The starting design is a 67-residue minibinder that lays two helices against its target, S-adenosylmethionine tRNA ribosyltransferase.

Target sequence: MTETDRQLARRLERVIVDLLERRAATASICPSDAAREAYEGDGEGWRDLMEPARRAAWRLVAAGEVEVTQAGRPVTEDEVHGPVRIRRARR

Starting design: SPLTPAQRARFNELMAELKSQVVKELAASSGLSEEEIREKYGPIIYSAVLPDFELWLGKEIAAEEAQ

Folding the sequences together gives this model.
Amino acid sequence: MTETDRQLARRLERVIVDLLERRAATASICPSDAAREAYEGDGEGWRDLMEPARRAAWRLVAAGEVEVTQAGRPVTEDEVHGPVRIRRARR
Amino acid sequence: SPLTPAQRARFNELMAELKSQVVKELAASSGLSEEEIREKYGPIIYSAVLPDFELWLGKEIAAEEAQ
């Protein structure tokens, strides 16, 4: 992973945490919410940040900061299949 | 679109389930009814959930073509 990729990863982690802090404790976001918030241009360039945003969510799961969910239930990276929501870790 | 009829049906079903989940969450946090949420925020909810869905589906198609 390059230094630019590490910088992007850290920015996306901060964006995810900040977005969740702006919302109710039980609320969730989509990875696209983080990608759009972190993107600094116009147009559809934020789409390139979708995979980085998903990876940032999993790093925050490992850090105990968030949960990644499907159908309202926490899932692990190994078991996940398909679209996800991101929410604050309970407790 | 390169989707087969079966893939399109699955896409529509999963999309409806995810949108329903988001509507339920917003209703619970706002105090608005689910009907009000769908009416006011339906297009916005769709735009939020669709990109992750498209990414996942693109991976599924690529995996099938690599067989």
């Amino acid at each position: 992973m390059t230094e630019t990729d590490r910088q992007l990863a850290r920015r996306l982690e901060r964006v995810i945490v900040d977005l969740l802090e702006r919302r109710a404790a039980t609320a969730s976001i989509c990875p696209s919410d983080a990608a759009r918030e972190a993107y600094e241009g116009d147009g559809e360039g934020w789409r390139d940040l979708m995979e980085p945003a998903r990876r940032a969510a999993w790093r925050l799961v490992a850090a105990g900061e968030v949960e990644v969910t499907q159908a309202g239930r926490p899932v692990t990276e190994d078991e996940v299949h398909g679209p996800v929501r991101i929410r604050r870790a309970r407790r | 679109s390169p989707l087969t009829p079966a893939q399109r049906a699955r896409f529509n079903e999963l999309m409806a389930e995810l949108k329903s989940q988001v509507v339920k969450e917003l209703a619970a946090s706002s105090g608005l009814s689910e009907e009000e949420i769908r009416e006011k925020y339906g297009p916005i909810i769709y735009s939020a959930v669709l990109p992750d869905f498209e990414l996942w589906l693109g991976k599924e198609i690529a995996a099938e073509e690599a067989q």

The binder's first helix meets the target at Ser28 in a loop and Arg85 on a strand. Its second helix supplies most of the interface, covering the target's helical residues Ser32, Met50 and Arg54 and the loop around Pro83. All structures and binding effects here, however plausible, are computed rather than measured. Each design edits the parent sequence, meaning the best one so far, and is compared with it.

## Design 1: Positions 18 and 53

Problem: The binder's Leu18 rests on target Arg85, and its Phe53 on target Pro83. Does changing leucine 18 to lysine and phenylalanine 53 to glutamine give a stronger predicted binder?

Solution: No, a weaker one, with no reliable placement on the target. Losing two hydrophobic contacts may be the cause, but neither edit can be blamed alone.

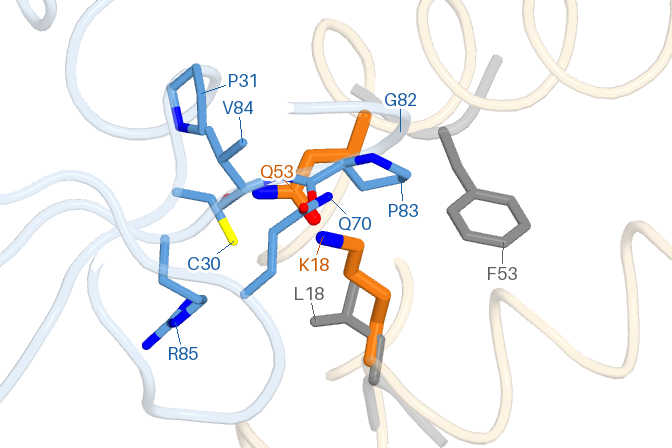
Leucine 18 to lysine and phenylalanine 53 to glutamine on the parent's pose, with old side chains gray, new ones orange and target residues, including Pro83 and Arg85, blue. The close-ups each come from a single predicted structure, whose polar contacts are dashed; the discussion ignores those that don't recur across predictions.

## Design 2: Position 29

Problem: Ser29, on the binder's first helix, has no lasting target contact. Does serine 29 to glutamate leave predicted affinity unchanged?

Solution: No, predicted affinity rises greatly, and this becomes the parent sequence. Glu29 lies against the target's Arg23 and Ala24, forming a salt bridge with the first and a hydrogen bond to the backbone of the second. The longer, acidic side chain seems to reach partners that serine cannot. Elsewhere, binder Lys59 no longer sits near the like charge of target Arg54.

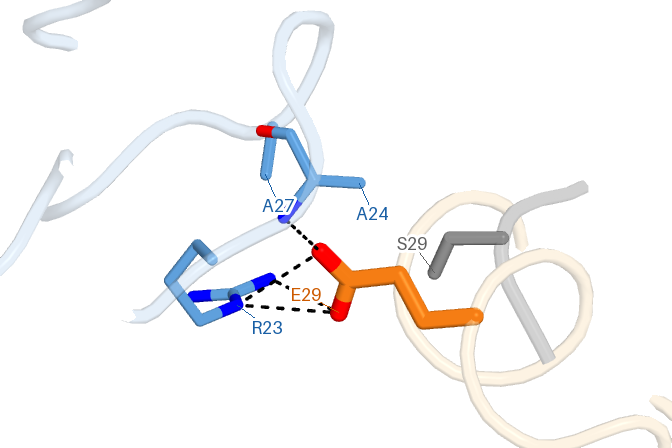
Serine 29 to glutamate, beside target Arg23, Ala24 and Ala27.

## Design 3: Positions 52 and 55

Problem: The binder's Asp52 nestles among target Pro31, Met50 and Pro83, salt-bridges to Arg54 and hydrogen-bonds to the Val84 backbone. Binder Leu55 touches target Glu51. Do aspartate 52 to glycine and leucine 55 to lysine compromise binding?

Solution: Yes, predicted binding suffers badly, and no dependable pose emerges. Glycine cannot supply aspartate's side-chain bonds, a likely cost, though the lysine may contribute.

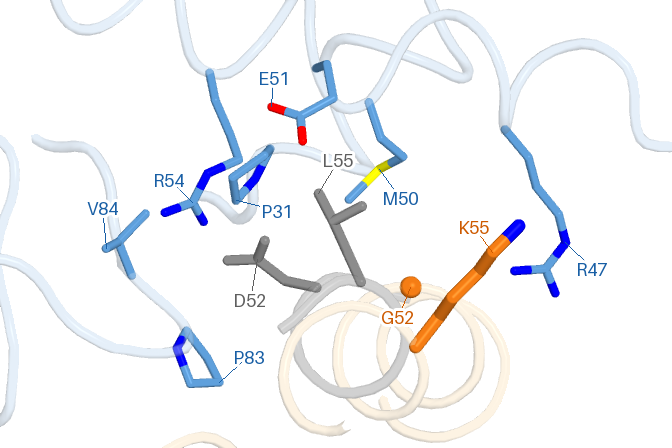
Aspartate 52 to glycine and leucine 55 to lysine, overlaid near target Glu51, Arg54 and Val84.

## Design 4: Position 25

Problem: The binder's Glu25 touches target Ala27, hydrogen-bonds to Ser28 and pairs with Arg85. Is the glutamate 25 to leucine variant a stronger binder?

Solution: No, it is predicted to be far weaker, and its placement is uncertain. Leucine offers neither charge nor hydrogen bonds, which this polar patch probably needs.

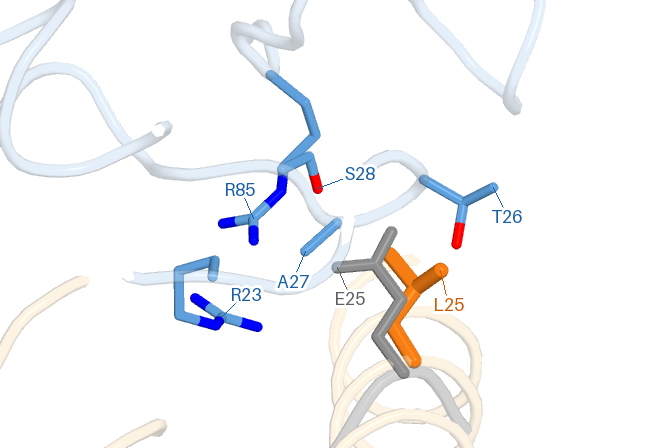
Glutamate 25 to leucine, overlaid near target Ser28 and Arg85.

## Design 5: Position 48

Problem: The binder's Ala48 hydrogen-bonds through its backbone to target Ser32. Does alanine 48 to glutamate leave affinity intact?

Solution: No, computed affinity drops. Glu48 keeps that bond, touches target Cys30 and gains a salt bridge with Arg85, but it also presses against the target's Asp33. Repulsion between the two acids may outweigh the gains.

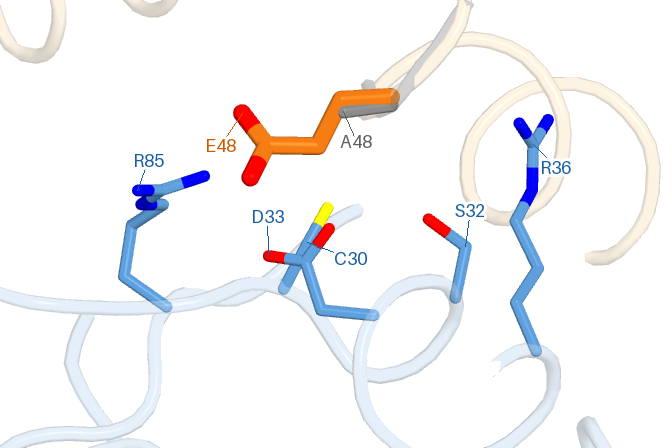
Alanine 48 to glutamate, among target Cys30, Asp33 and Arg85.

## Design 6: Positions 48 and 56

Problem: The binder's Ala48 bonds to target Ser32, while its Trp56 covers target His81, Gly82 and Pro83. Do alanine 48 to histidine and tryptophan 56 to phenylalanine compromise binding?

Solution: Yes, modelled binding is much worse. His48 adds hydrogen bonds to target Asp33 and Arg36, while Phe56 loses target Pro83. Either an awkward ring at 48 or thinner coverage of the loop could be responsible.

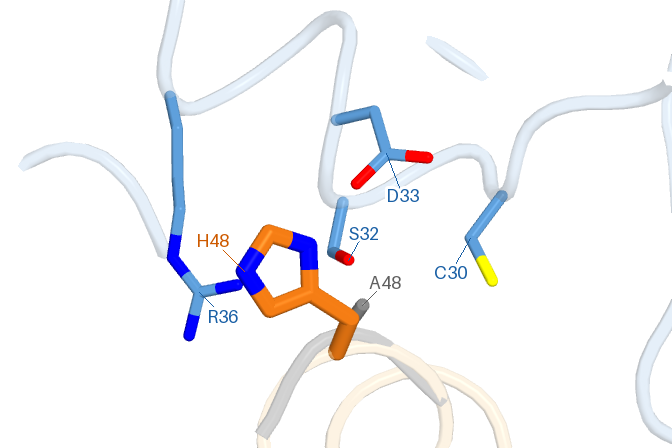
Alanine 48 to histidine, with target Ser32, Asp33 and Arg36.

## Design 7: Position 48

Problem: Binder Ala48 offers only its backbone bond to target Ser32. Does alanine 48 to tyrosine make a stronger binder?

Solution: No, the prediction is far weaker. Tyr48 keeps the bond and leans on target Asp33 and Arg36. These contacts do not explain the loss, though a rigid ring may fit poorly here.

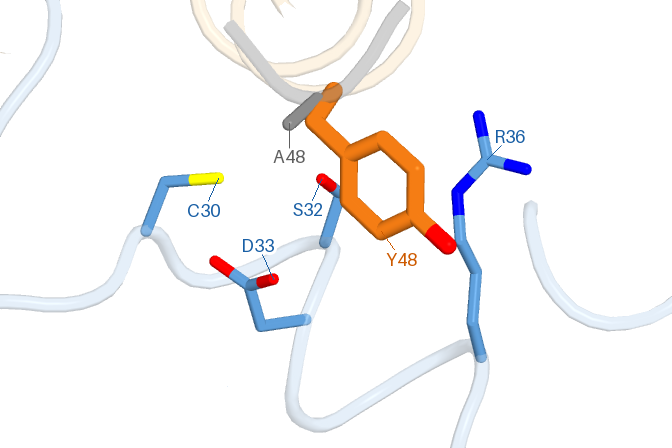
Alanine 48 to tyrosine, beside target Asp33 and Arg36.

## Design 8: Position 21

Problem: The binder's Gln21 only grazes target Ser28, Gly72 and Arg85. Does glutamine 21 to lysine preserve affinity?

Solution: No, predicted affinity falls steeply, with no trustworthy pose. A positive charge near the target's Arg85 may be unwelcome even where direct contact is slight.

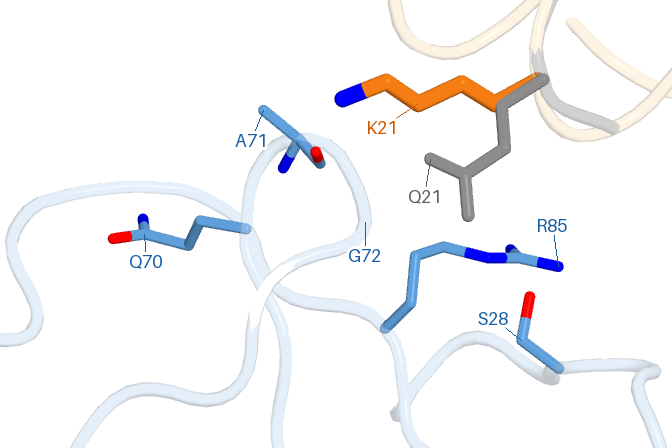
Glutamine 21 to lysine, overlaid near target Ser28, Gly72 and Arg85.

## Design 9: Position 29

Problem: The binder's Glu29 bonds to target Arg23 and Ala24. Does glutamate 29 to glycine compromise binding?

Solution: Yes, binding is expected to be much weaker. Gly29 makes no consistent target contact, which suggests the glutamate side chain matters. Glycine may also loosen the helix.

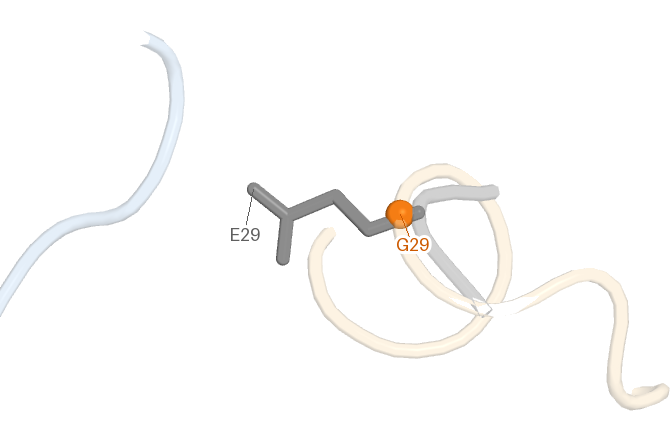
Glutamate 29 to glycine, with the parent binder laid onto the new pose.

## Design 10: Positions 26 and 60

Problem: The binder's Leu26 brushes target Arg23, and its Glu60 hydrogen-bonds to target His81. Do leucine 26 to arginine and glutamate 60 to aspartate make a stronger binder?

Solution: No, it is predicted to be weaker. Arg26 meets the like charge of target Arg23, and the shorter Asp60 hardly reaches target His81. Binder Leu55 gains target Met50, but binder Lys59 again approaches target Arg54. Repulsion and the lost bond are both plausible causes.

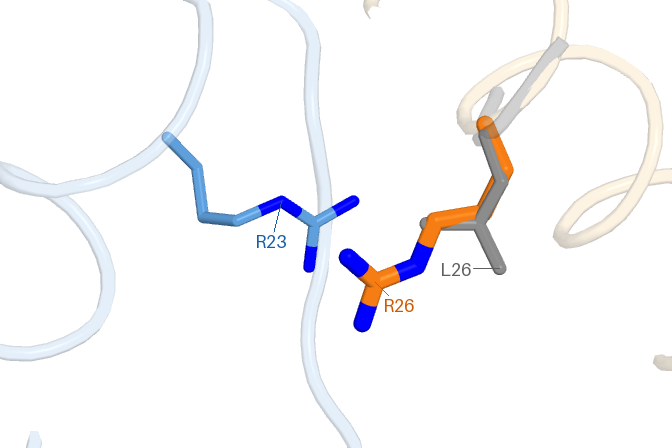
Leucine 26 to arginine, next to target Arg23.

## Design 11: Position 52

Problem: The binder's Asp52 links target Arg54 and the Val84 backbone. Does aspartate 52 to isoleucine leave affinity intact?

Solution: No, computed affinity drops sharply, and the binder cannot be placed with confidence. Isoleucine can make neither polar link, and hydrophobic bulk appears to be no substitute.

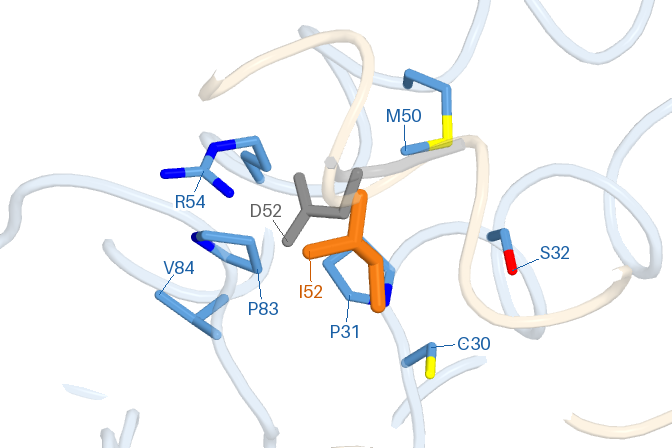
Aspartate 52 to isoleucine, overlaid near target Met50, Arg54 and Val84.

## Design 12: Position 29

Problem: The binder's Glu29 pairs with target Arg23. Does glutamate 29 to arginine compromise binding?

Solution: Yes, predicted binding is severely compromised, leaving no reliable pose. Reversing the charge probably turns attraction to that arginine into repulsion.

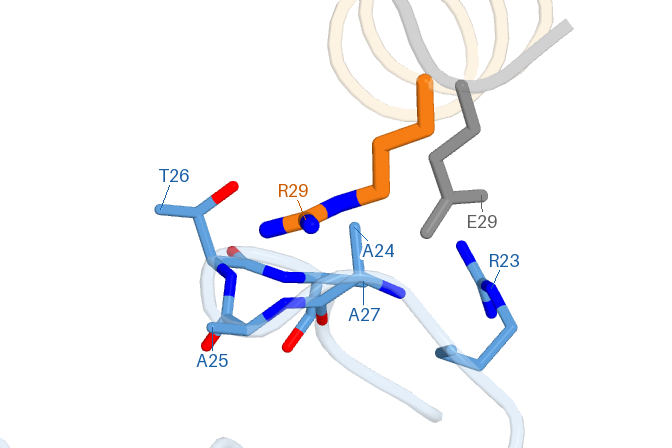
Glutamate 29 to arginine, overlaid near target Arg23 and Ala24.

## Design 13: Positions 25 and 52

Problem: The binder's Glu25 and Asp52 form salt bridges with target Arg85 and Arg54, respectively. Do glutamate 25 to arginine and aspartate 52 to leucine give a stronger binder?

Solution: No, it is modelled as far weaker, with an unsettled pose. Both target arginines lose an acidic partner, a likely cause, although each edit's share is unknown.

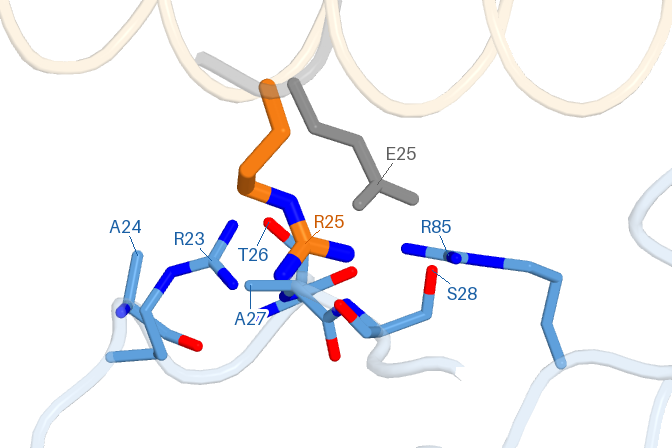
Glutamate 25 to arginine, overlaid near target Ser28 and Arg85.

## Design 14: Position 60

Problem: The binder's Glu60 hydrogen-bonds to target His81. Does glutamate 60 to arginine preserve affinity?

Solution: No, predicted affinity is much lower. Arg60 finds no stable partner on the target. The lost bond, perhaps along with the reversed charge, may loosen the hold on this loop.

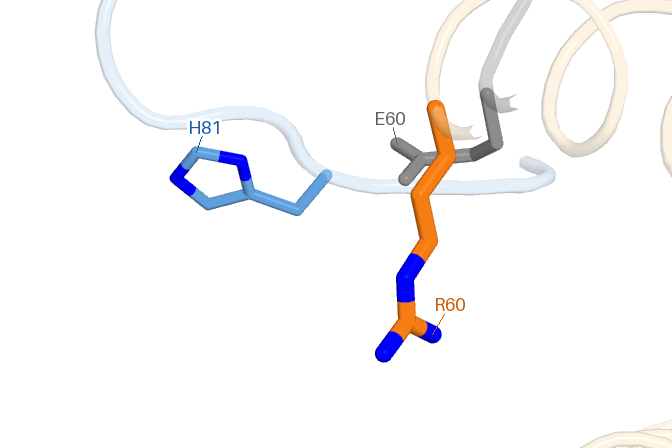
Glutamate 60 to arginine, near target His81.

## Design 15: Position 55

Problem: The binder's Leu55 lies against target Glu51. Does leucine 55 to asparagine compromise binding?

Solution: Yes, computed binding weakens greatly, even though Asn55 hydrogen-bonds to that glutamate. A bond that competes with water may not repay the loss of leucine's packing, and asparagine is also less suited to helices.

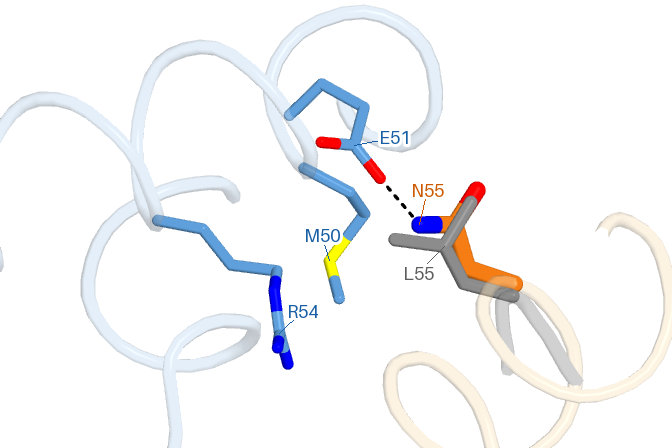
Leucine 55 to asparagine, with target Met50, Glu51 and Arg54.

## Design 16: Positions 18 and 48

Problem: The binder's Leu18 rests on target Arg85, and its Ala48 bonds to target Ser32. Do leucine 18 to alanine and alanine 48 to methionine make a stronger binder?

Solution: Yes, it is predicted to be stronger, and both edits join the parent sequence. Ala18 touches target Pro83, while Met48 keeps the backbone bond and reaches target Cys30. The binder's Gln21, Val22 and Val49 gain contacts, though its Glu25 and Glu29 lose hydrogen bonds to the target backbone. Flexible, uncharged methionine may fit where an acid or ring does not, but the credit belongs to the pair.

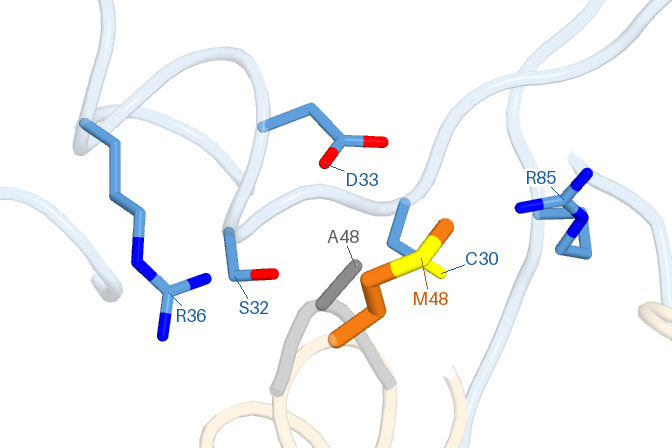
Alanine 48 to methionine, beside target Cys30 and Ser32.

## Design 17: Position 53

Problem: The binder's Phe53 sits on target Gly82 and Pro83. Does phenylalanine 53 to valine leave affinity unchanged?

Solution: No, predicted affinity increases, and the edit is carried forward. Val53 still touches target Pro83, and binder Asp52 gains packing against target Met50 and Arg54. Binder Glu29 gains target Ala27 but loses its salt bridge, and binder Val49 leaves target Pro83. A smaller hydrophobic side chain may let the second helix seat better.

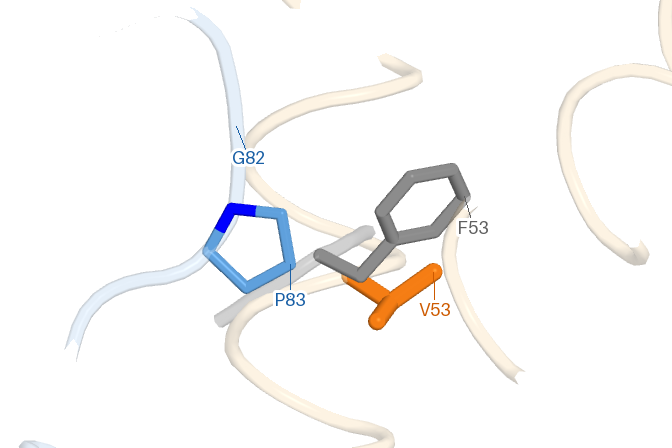
Phenylalanine 53 to valine, beside target Gly82 and Pro83.

## Design 18: Position 56

Problem: The binder's Trp56 now spans target Val80, His81 and Gly82. Does tryptophan 56 to asparagine compromise binding?

Solution: Yes, predicted binding is far worse. Asn56 reaches only target Gly82, and binder Lys59 nears the like charge of target Arg54. New hydrogen bonds from the binder's Gln21 and Glu25 apparently cannot replace the broad ring.

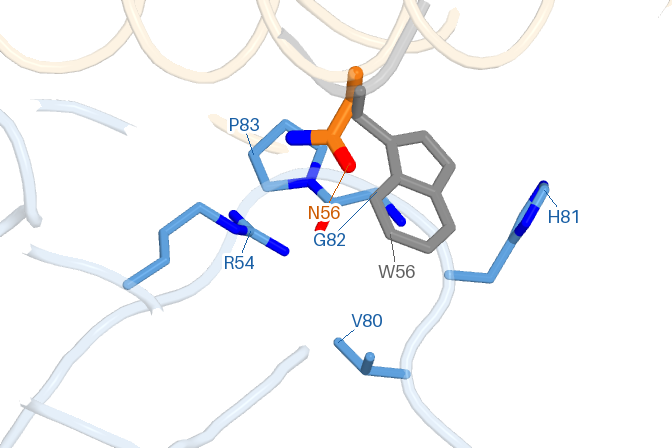
Tryptophan 56 to asparagine, along target Val80, His81 and Gly82.

## Design 19: Positions 52 and 56

Problem: The binder's Asp52 bonds to target Arg54 and Val84, and its Trp56 covers the target's His81 loop. Do aspartate 52 to methionine and tryptophan 56 to tyrosine give a stronger binder?

Solution: No, it is expected to be far weaker, and no convincing pose appears. Losing the aspartate fits the earlier pattern, though the smaller ring may also matter.

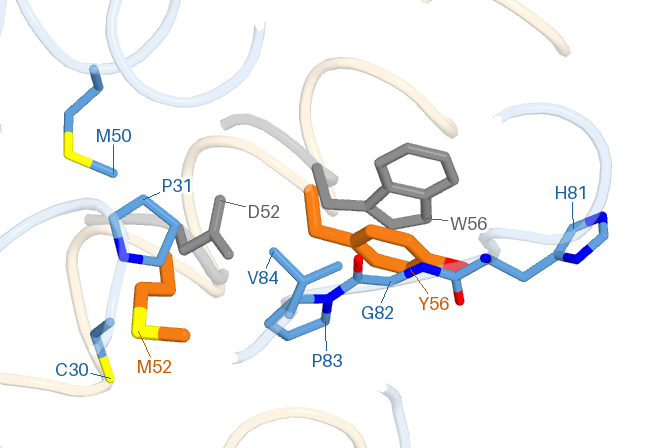
Aspartate 52 to methionine and tryptophan 56 to tyrosine, overlaid near target Met50, His81 and Pro83.

## What this target wants

The best design overall is design 17, predicted to bind far better than the start. It carries leucine 18 to alanine, serine 29 to glutamate, alanine 48 to methionine and phenylalanine 53 to valine.

Final sequence: SPLTPAQRARFNELMAEAKSQVVKELAAESGLSEEEIREKYGPIIYSMVLPDVELWLGKEIAAEEAQ

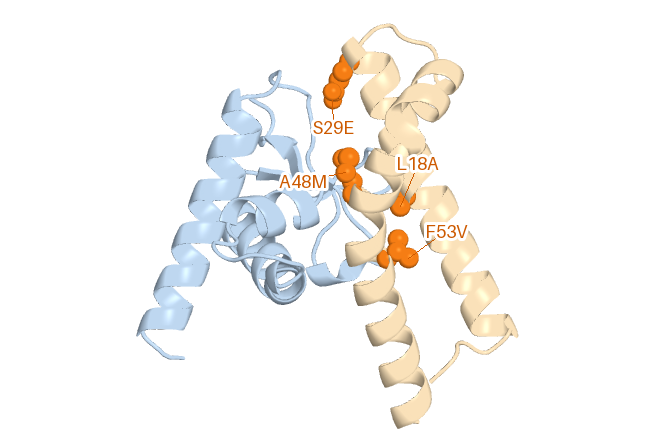
The final complex, with the target pale blue, the binder pale orange and side chains that differ from the start as orange spheres.

The predictions favor acids facing the target's arginines, above all binder Asp52 at target Arg54 and binder Glu25 at target Arg85. They also favor glutamate at binder positions 29 and 60, although the bonds to target Arg23 and His81 are not evident in the final model.

Around these charges, the predictions favor well-sized hydrophobic side chains: the binder's broad Trp56 on the target's His81 loop, its compact Val53 on Pro83, its Leu55 along Met50 and Glu51, and its Met48 on Cys30, tested only together with binder Ala18. The binder's Pro51, Glu54 and Lys59 also contact the target but remain untested.

In the binder, the predictions argue against positive charge at 21, 29 or 60, hydrophobic replacements at 25 or 52, an acid or a bulky ring at 48, and small polar residues at 55 or 56. An extra hydrogen bond or salt bridge does not by itself make a better design.